# Side-chain replacements in a minibinder against bacterial cytochrome c

A tryptophan on a helix of bacterial cytochrome c was the landmark of this binding site, which also included an extended strand rich in small hydrophobic residues.

Target sequence: MIAEVEVVSKADYDKWLLSSAGPAEGESLADYGAGLYKKNACFTCHSLDGSSMPGPTWKGLWGTKRQFADGSSAVVDENYIRESILNPQAKIVQGFQPVMPAFQGILQEKEIEALIEFIKTVQ

Starting minibinder, 69 residues: RILEFGAESMKELKLILKRLGFSSSFENGYYNFRRKLKDSKGREYYQELSIPKLENEDEAYFIVRLEWN

Backbone model:
């Protein structure tokens, strides 16, 4: 029943972004990544069910071959996902606009690893 | 269910809320957002947010907390 929006300072916003303590005791890295998918609002642009959204669906994403606007391609692997999170403008997926924010300096490596593990589970 | 997320502009906040199923309106200096949800027994209810118009909406920071059944 709670719906709250809080307007905060940039300092408090940055502090809130960094407040993640990592996975809870007994929580898998993939489950931690599912929480990060929600906490970082990835769901606003990346569906888990194949629905069309501003970014590519994560349904069945892991291990597929991705086509880019410059005519190149790559297999979706750990390095690809890491690059997409940290420097989304480096490879622009064919058919999508380059609207994903860069998470360089915002997401820690453990959080990136968690998102990668979550993406592997999305069928 | 609990969802907590952030936004770094009013424009980003509106886009996120639209994706979550909120409709929006602007009235009397406030942005109003609401969406229809169902509880565990299938009963419908509304989840609502209101935000006053801000002086600098391009560099405004929001933390949103949503909780529902």
């Amino acid at each position: 029943m709670i719906a709250e929006v809080e307007v905060v300072s940039k300092a408090d916003y940055d502090k809130w972004l960094l407040s993640s303590a990592g996975p809870a005791e007994g929580e898998s890295l993939a489950d931690y990544g599912a929480g990060l998918y929600k906490k970082n609002a990835c769901f606003t642009c990346h569906s888990l069910d194949g629905s069309s959204m501003p970014g590519p669906t994560w349904k069945g994403l892991w291990g597929t071959k991705r086509q880019f606007a410059d005519g190149s391609s790559a297999v979706v692997d750990e390095n690809y996902i890491r690059e997409s999170i940290l420097n989304p403008q480096a490879k622009i997926v064919q058919g999508f606009q380059p609207v994903m924010p860069a998470f360089q300096g915002i997401l820690q490596e453990k959080e990136i690893e968690a998102l990668i593990e979550f993406i592997k589970t999305v069928q | 269910r609990i969802l907590e997320f952030g936004a770094e502009s009013m424009k980003e906040l509106k886009l996120i809320l639209k994706r979550l199923g909120f409709s929006s309106s602007f009235e009397n200096g406030y942005y109003n957002f609401r969406r229809k949800l169902k509880d565990s027994k299938g009963r419908e209810y509304y989840q609502e947010l209101s935000i006053p118009k801000l002086e600098n909406e391009d560099e405004a920071y929001f933390i949103v907390r949503l909780e529902w059944n």

All structures and changes in binding were computed, and none was measured experimentally. Each step made replacements in the parent, the best binder up to that point.

1. R65N replaced a binder arginine that paired with the backbone of target Glu4 and formed a salt bridge with target Glu6. Predicted binding was essentially unchanged, and the parent was kept. Asparagine preserved only the backbone hydrogen bond, suggesting that the salt bridge contributed little.

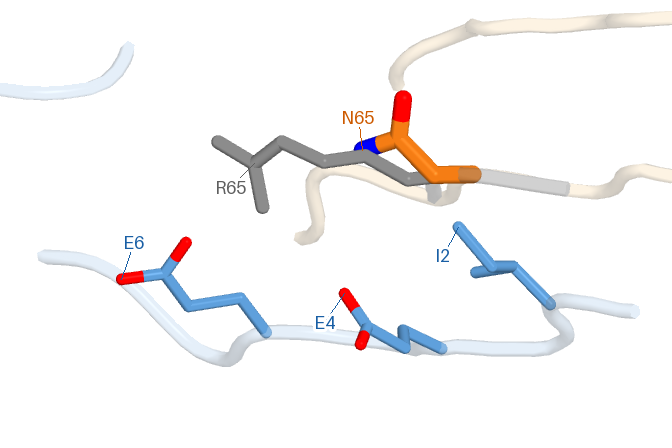
R65N beside target Ile2, Glu4 and Glu6, with the old side chain gray, the new one orange and target residues blue. In every panel, a dashed line is a polar contact in that particular model; the text counts only contacts that most of the models share.

2. L3I and E67M changed a leucine touching target Phe43 and a glutamate paired with target Ile2. Predicted binding stayed level, and neither was retained. Binder Ile3 made no lasting contact, while Met67 kept the glutamate's contacts, plausibly because strand pairing uses main-chain atoms.

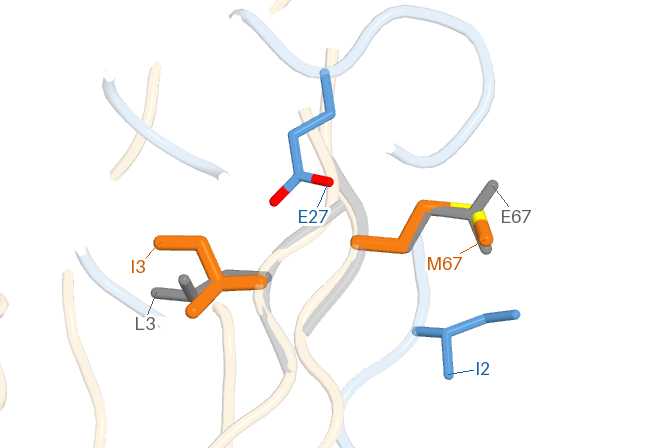
E67M and L3I with target Ile2 and Glu27, the old binder superimposed on the new pose.

3. I63Q altered an isoleucine that paired with target Glu6 and lay against target Val8 and Trp16. Predicted binding was reduced, and the parent stood. The variant could not be placed reliably, probably because a polar amide suited this hydrophobic patch poorly.

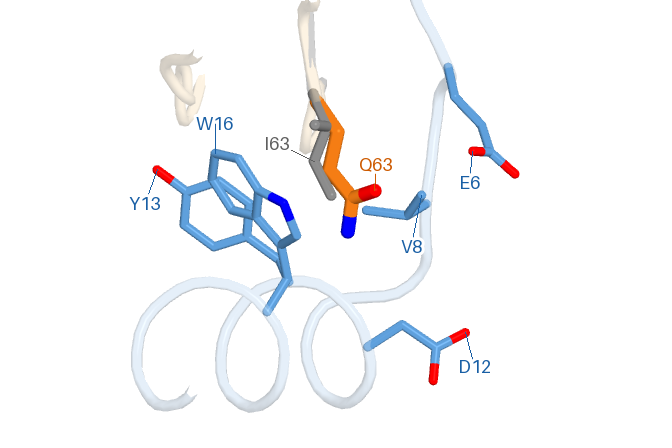
I63Q among target Glu6, Val8, Tyr13 and Trp16.

4. A7M and Y61N replaced an alanine grazing target Tyr13 and a tyrosine touching target Val8, Lys10 and Tyr13. The pair reduced predicted binding and was dropped. No dependable complex emerged. Loss of the aromatic ring was a plausible cause, although the larger methionine could also have interfered.

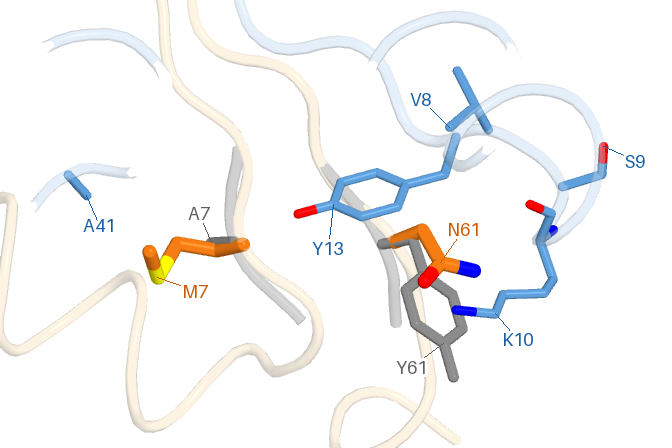
Y61N and A7M with target Val8, Lys10, Tyr13 and Ala41.

5. E8T and F62Y changed a loop glutamate against target Tyr13 and a strand phenylalanine over target Val5 and Val7. Predicted binding improved, and this variant became the parent. Both new residues kept those contacts, and binder Gly6 gained a backbone hydrogen bond with target Lys39. That bond may explain the gain, which could not be assigned to either replacement alone.

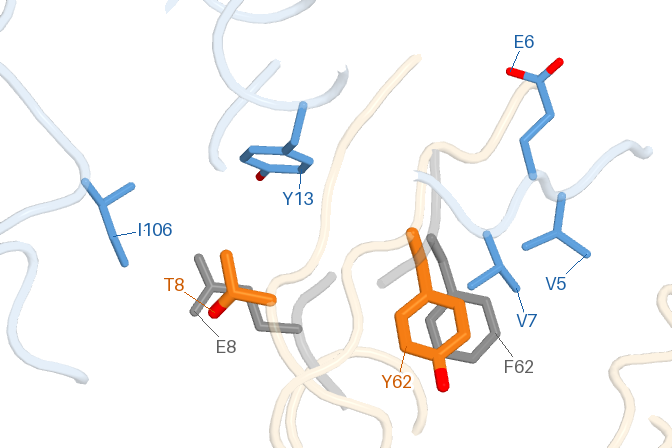
F62Y and E8T with target Val5, Val7, Tyr13 and Ile106.

6. L20R and A60V altered a helix leucine touching target Phe43 and a loop alanine skimming target Val7. With predicted binding reduced, both were discarded. Binder Val60 settled against target Val7, but Arg20 had no stable partner, and the binder lost contacts with target Lys39, Ala41 and Thr44. The new charge may have displaced the binder helix.

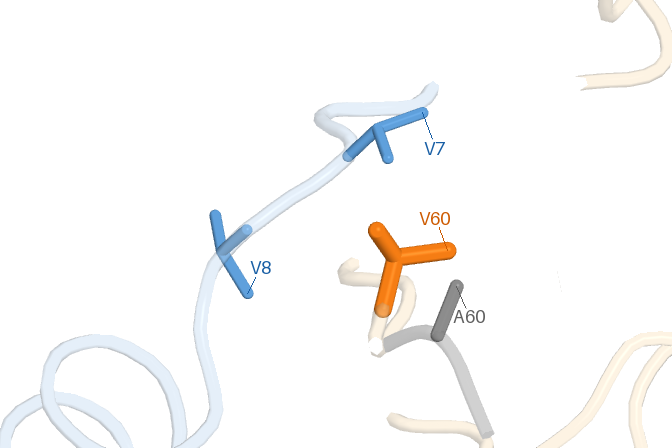
A60V beside target Val7 and Val8.

7. E4D and G6P replaced a glutamate that lay against and hydrogen-bonded to target Trp16, and the glycine bonded to target Lys39. Predicted binding was sharply reduced, leaving the parent in place. The modelled arrangement was uncertain. Proline lacks an amide hydrogen and may have disrupted the strand, while aspartate may have been too short to reach the tryptophan.

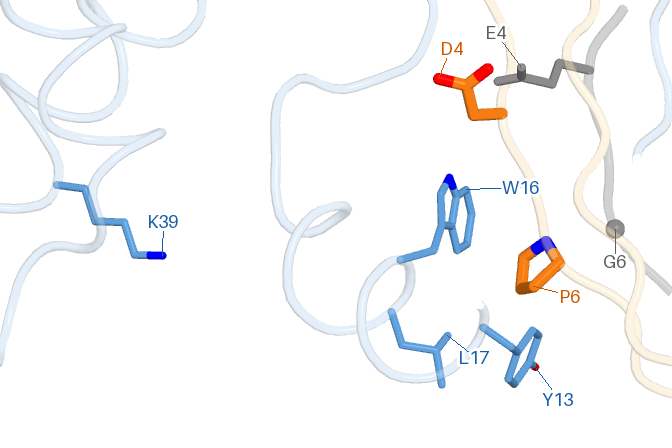
G6P and E4D near target Tyr13, Trp16 and Lys39.

8. E4V and E67Y changed the glutamates contacting target Trp16 and Ile2, respectively. The result was reduced predicted binding, and neither was kept. Binder Tyr67 held its pairing and also touched target Glu4. Binder Val4 met the tryptophan without a hydrogen bond, and contacts with target Lys39, Ala41 and Pro54 disappeared, so the missing bond may have helped position the binder.

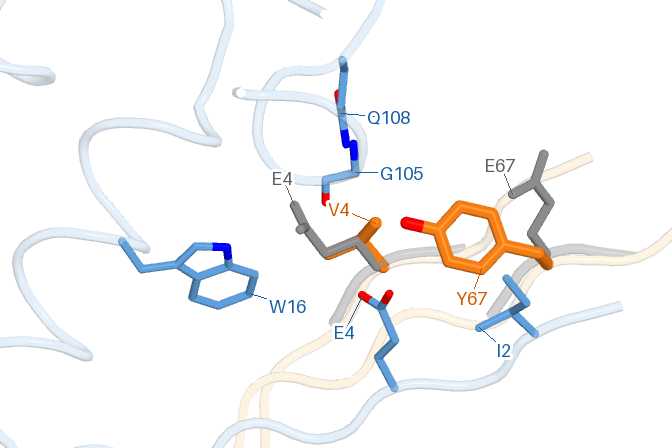
E67Y and E4V with target Ile2, Glu4 and Trp16, the old binder superimposed on the new pose.

9. E12M replaced a helix glutamate that had no consistent contact with the target. Predicted binding was greatly improved, making this the new parent. Binder Met12 lay against target Pro101 and Phe103, while binder Thr8 reached target Ile106 and binder Leu15 reached target Cys45. A flexible, nonpolar side chain probably suited this hydrophobic loop much better than a carboxylate, which is costly to bury.

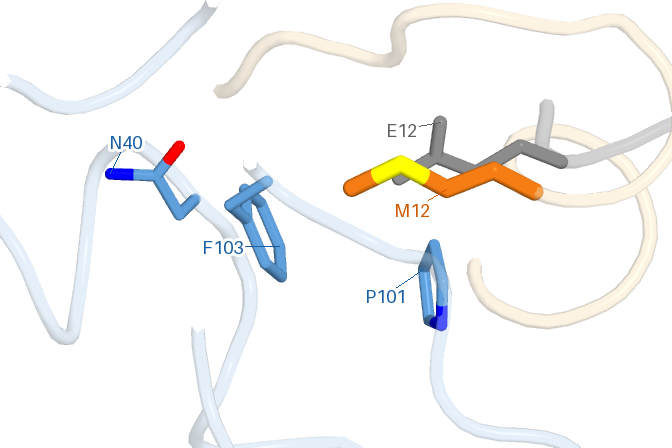
E12M beside target Asn40, Pro101 and Phe103.

10. S23E and N69Q changed a serine with no regular target partner and a terminal asparagine brushing target Met1. Predicted binding hardly moved, so the parent remained. Neither new residue engaged the target, and binder Leu15 lost its contact with target Cys45 at no evident cost.

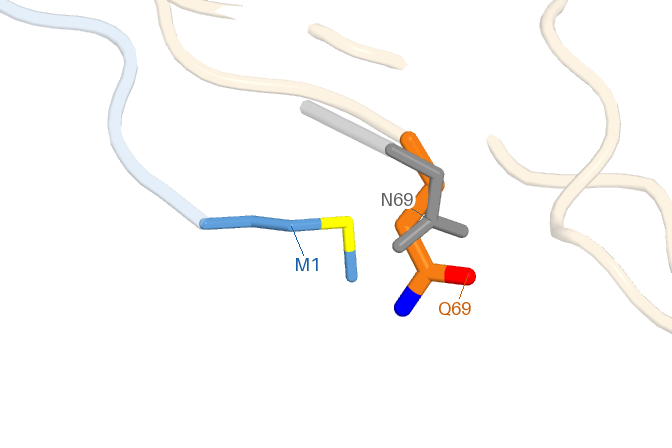
N69Q near target Met1.

11. L3M and V64K replaced the leucine against target Phe43 and a valine against target Val5. A large reduction in predicted binding ruled out the pair. No reliable placement was found. Since binder position 3 had tolerated isoleucine, the likelier cause was lysine's charge beside the target's hydrophobic strand, although it was not tested alone.

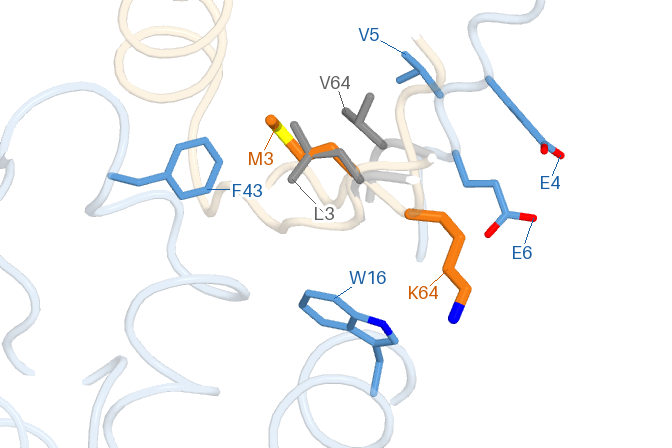
V64K and L3M with target Val5, Trp16 and Phe43.

12. E48D shortened a glutamate in marginal contact with target Ala3. It left predicted binding about the same and was not adopted. Aspartate made equally slight contact, consistent with a peripheral position.

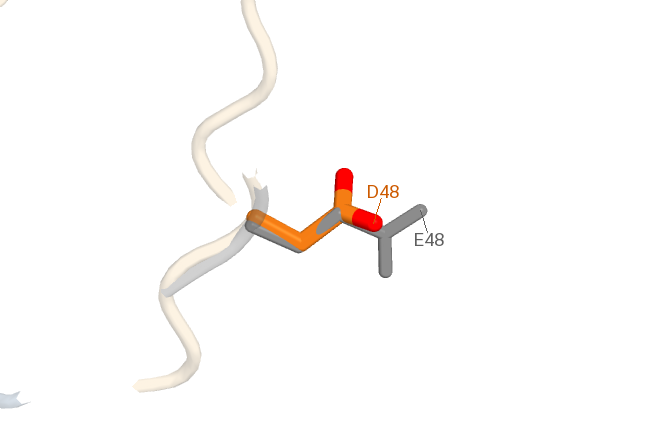
E48D, with no target residue near enough to be drawn.

13. E4N and L49Y altered the glutamate bonded to target Trp16 and a leucine spanning target Ala3, Glu4 and Val5. Predicted binding was greatly reduced, and the parent was retained. Binder Asn4 left the tryptophan and only grazed target Lys38 and Lys39. Binder Tyr49 hydrogen-bonded to the backbone of target Val5 but lost target Glu4. Either loss could have contributed.

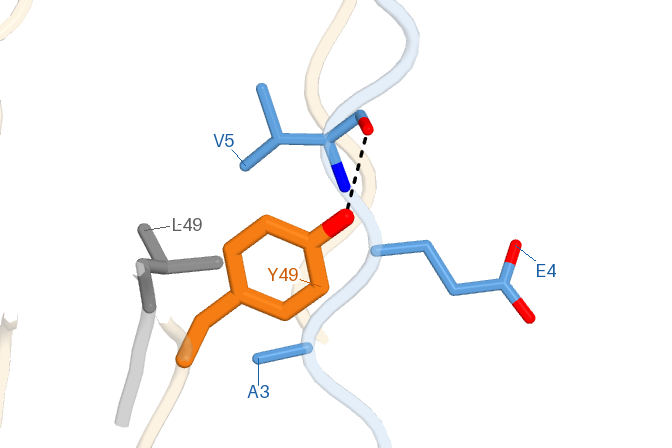
L49Y beside target Ala3, Glu4 and Val5.

14. N69Q, now alone, lengthened the asparagine brushing target Met1. Predicted binding was effectively unchanged, and the replacement was set aside. As in step 10, the glutamine found no lasting partner and binder Leu15 left target Cys45, suggesting that neither contact mattered much.

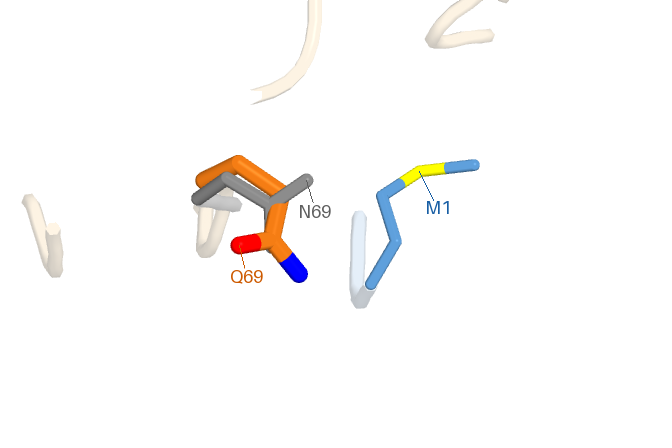
N69Q shown with target Met1.

15. T8R and I16K replaced a threonine touching target Tyr13 and Ile106 and a helix isoleucine touching target Ala41. Together they strongly reduced predicted binding and were dropped. Binder Arg8 kept only the tyrosine contact, and Lys16 held none. Binder Gly6 and Met12 also lost their partners, suggesting that one or both long, charged side chains pushed this region away from the target.

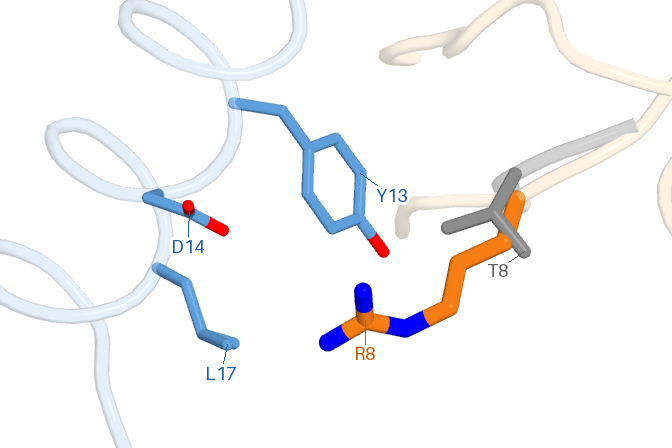
T8R with target Tyr13, Asp14 and Leu17, the old binder superimposed on the new pose.

16. A7Y enlarged an alanine whose backbone hydrogen-bonded to target Tyr13. Predicted binding was reduced, so alanine stayed. Binder Tyr7 kept the bond and reached target Pro101 and Phe103, but among other shifts, binder Met12 lost its contact with that phenylalanine. The ring may have competed with methionine for the same surface.

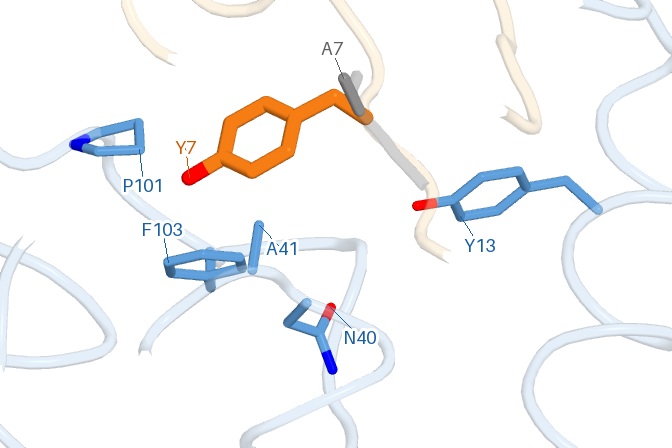
A7Y among target Tyr13, Ala41, Pro101 and Phe103.

17. L49K changed the leucine across target Ala3, Glu4 and Val5. This reduced predicted binding and was not carried forward. Lysine formed a salt bridge with target Glu4 and a hydrogen bond to the backbone of target Ala3, but left target Val5, and contacts shifted elsewhere. The polar gains apparently did not repay the lost hydrophobic packing.

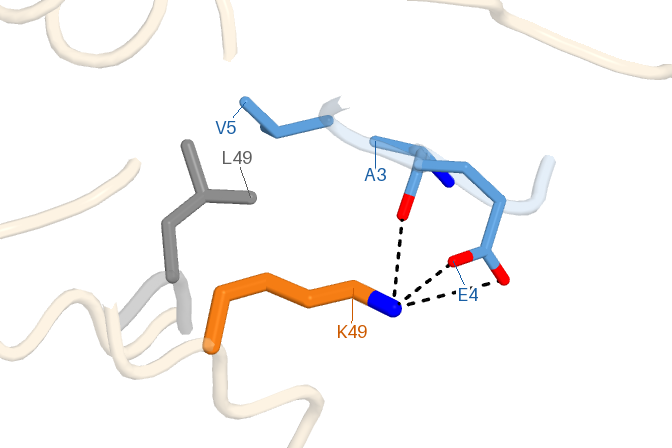
L49K beside target Ala3, Glu4 and Val5.

18. L54K replaced a loop leucine resting on target Val7. No appreciable change in predicted binding followed, and the parent stood. Lysine made only glancing contact with the valine, and the loop perhaps let its charge remain in water.

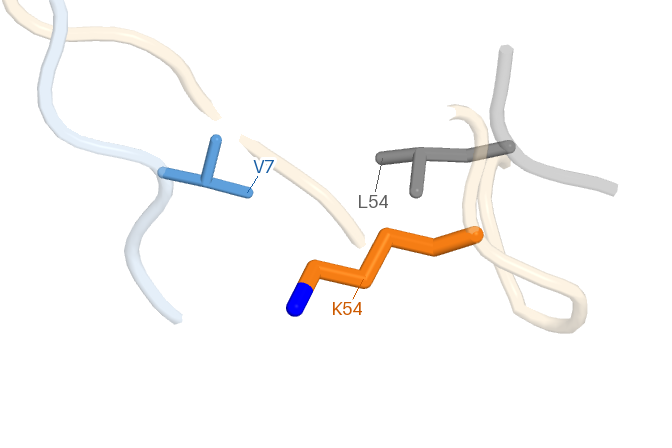
L54K near target Val7.

19. L66M exchanged a strand leucine lying against target Ala3. Predicted binding was reduced, and leucine was kept. Methionine still touched the alanine, while binder Tyr45 lost target Met1 and binder Leu15 lost target Cys45. These contacts did not clearly explain the result.

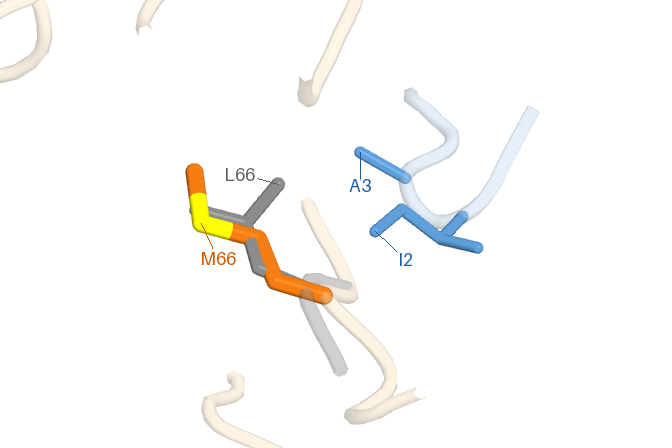
L66M beside target Ile2 and Ala3.

The best design was the parent from step 9, carrying E8T, F62Y and E12M. Its interface was modelled with confidence, and its predicted binding was greatly improved over the start.

Final sequence: RILEFGATSMKMLKLILKRLGFSSSFENGYYNFRRKLKDSKGREYYQELSIPKLENEDEAYYIVRLEWN

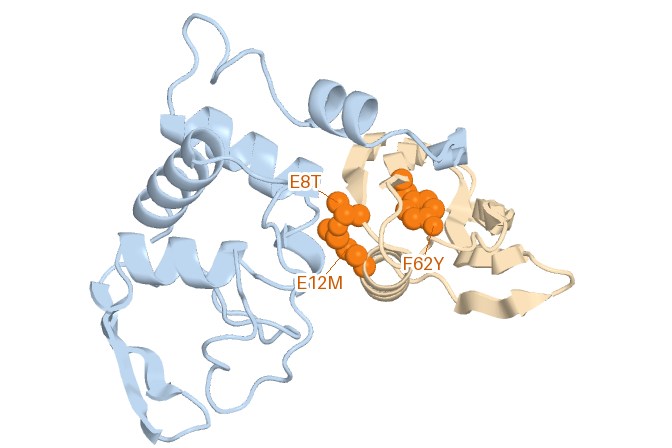
The final complex, with the target pale blue, the binder pale orange and the side chains that differ from the start as orange spheres.

The predictions favored a binder that paired its backbone at positions 61, 63, 65 and 67 with the target from Ile2 to Val8. Aromatic or aliphatic side chains covered this stretch. Single replacements supported binder Leu49, Ile63 and Leu66, while the evidence for Tyr61, Tyr62 and Val64 came only from paired replacements.

The clearest predicted gain came from methionine at binder position 12, against target Pro101 and Phe103. Paired replacements also pointed, less firmly, to nonpolar Ile16 and Leu20 on the same helix, a compact Thr8, binder Gly6 bonded to target Lys39, and binder Glu4 bonded to target Trp16. Binder positions 48, 54, 65 and 69 tolerated the replacements tried without benefit. The predictions disfavored polar or charged groups on the central hydrophobic contacts, bulk at binder position 7 and, probably, proline in the binder's first strand.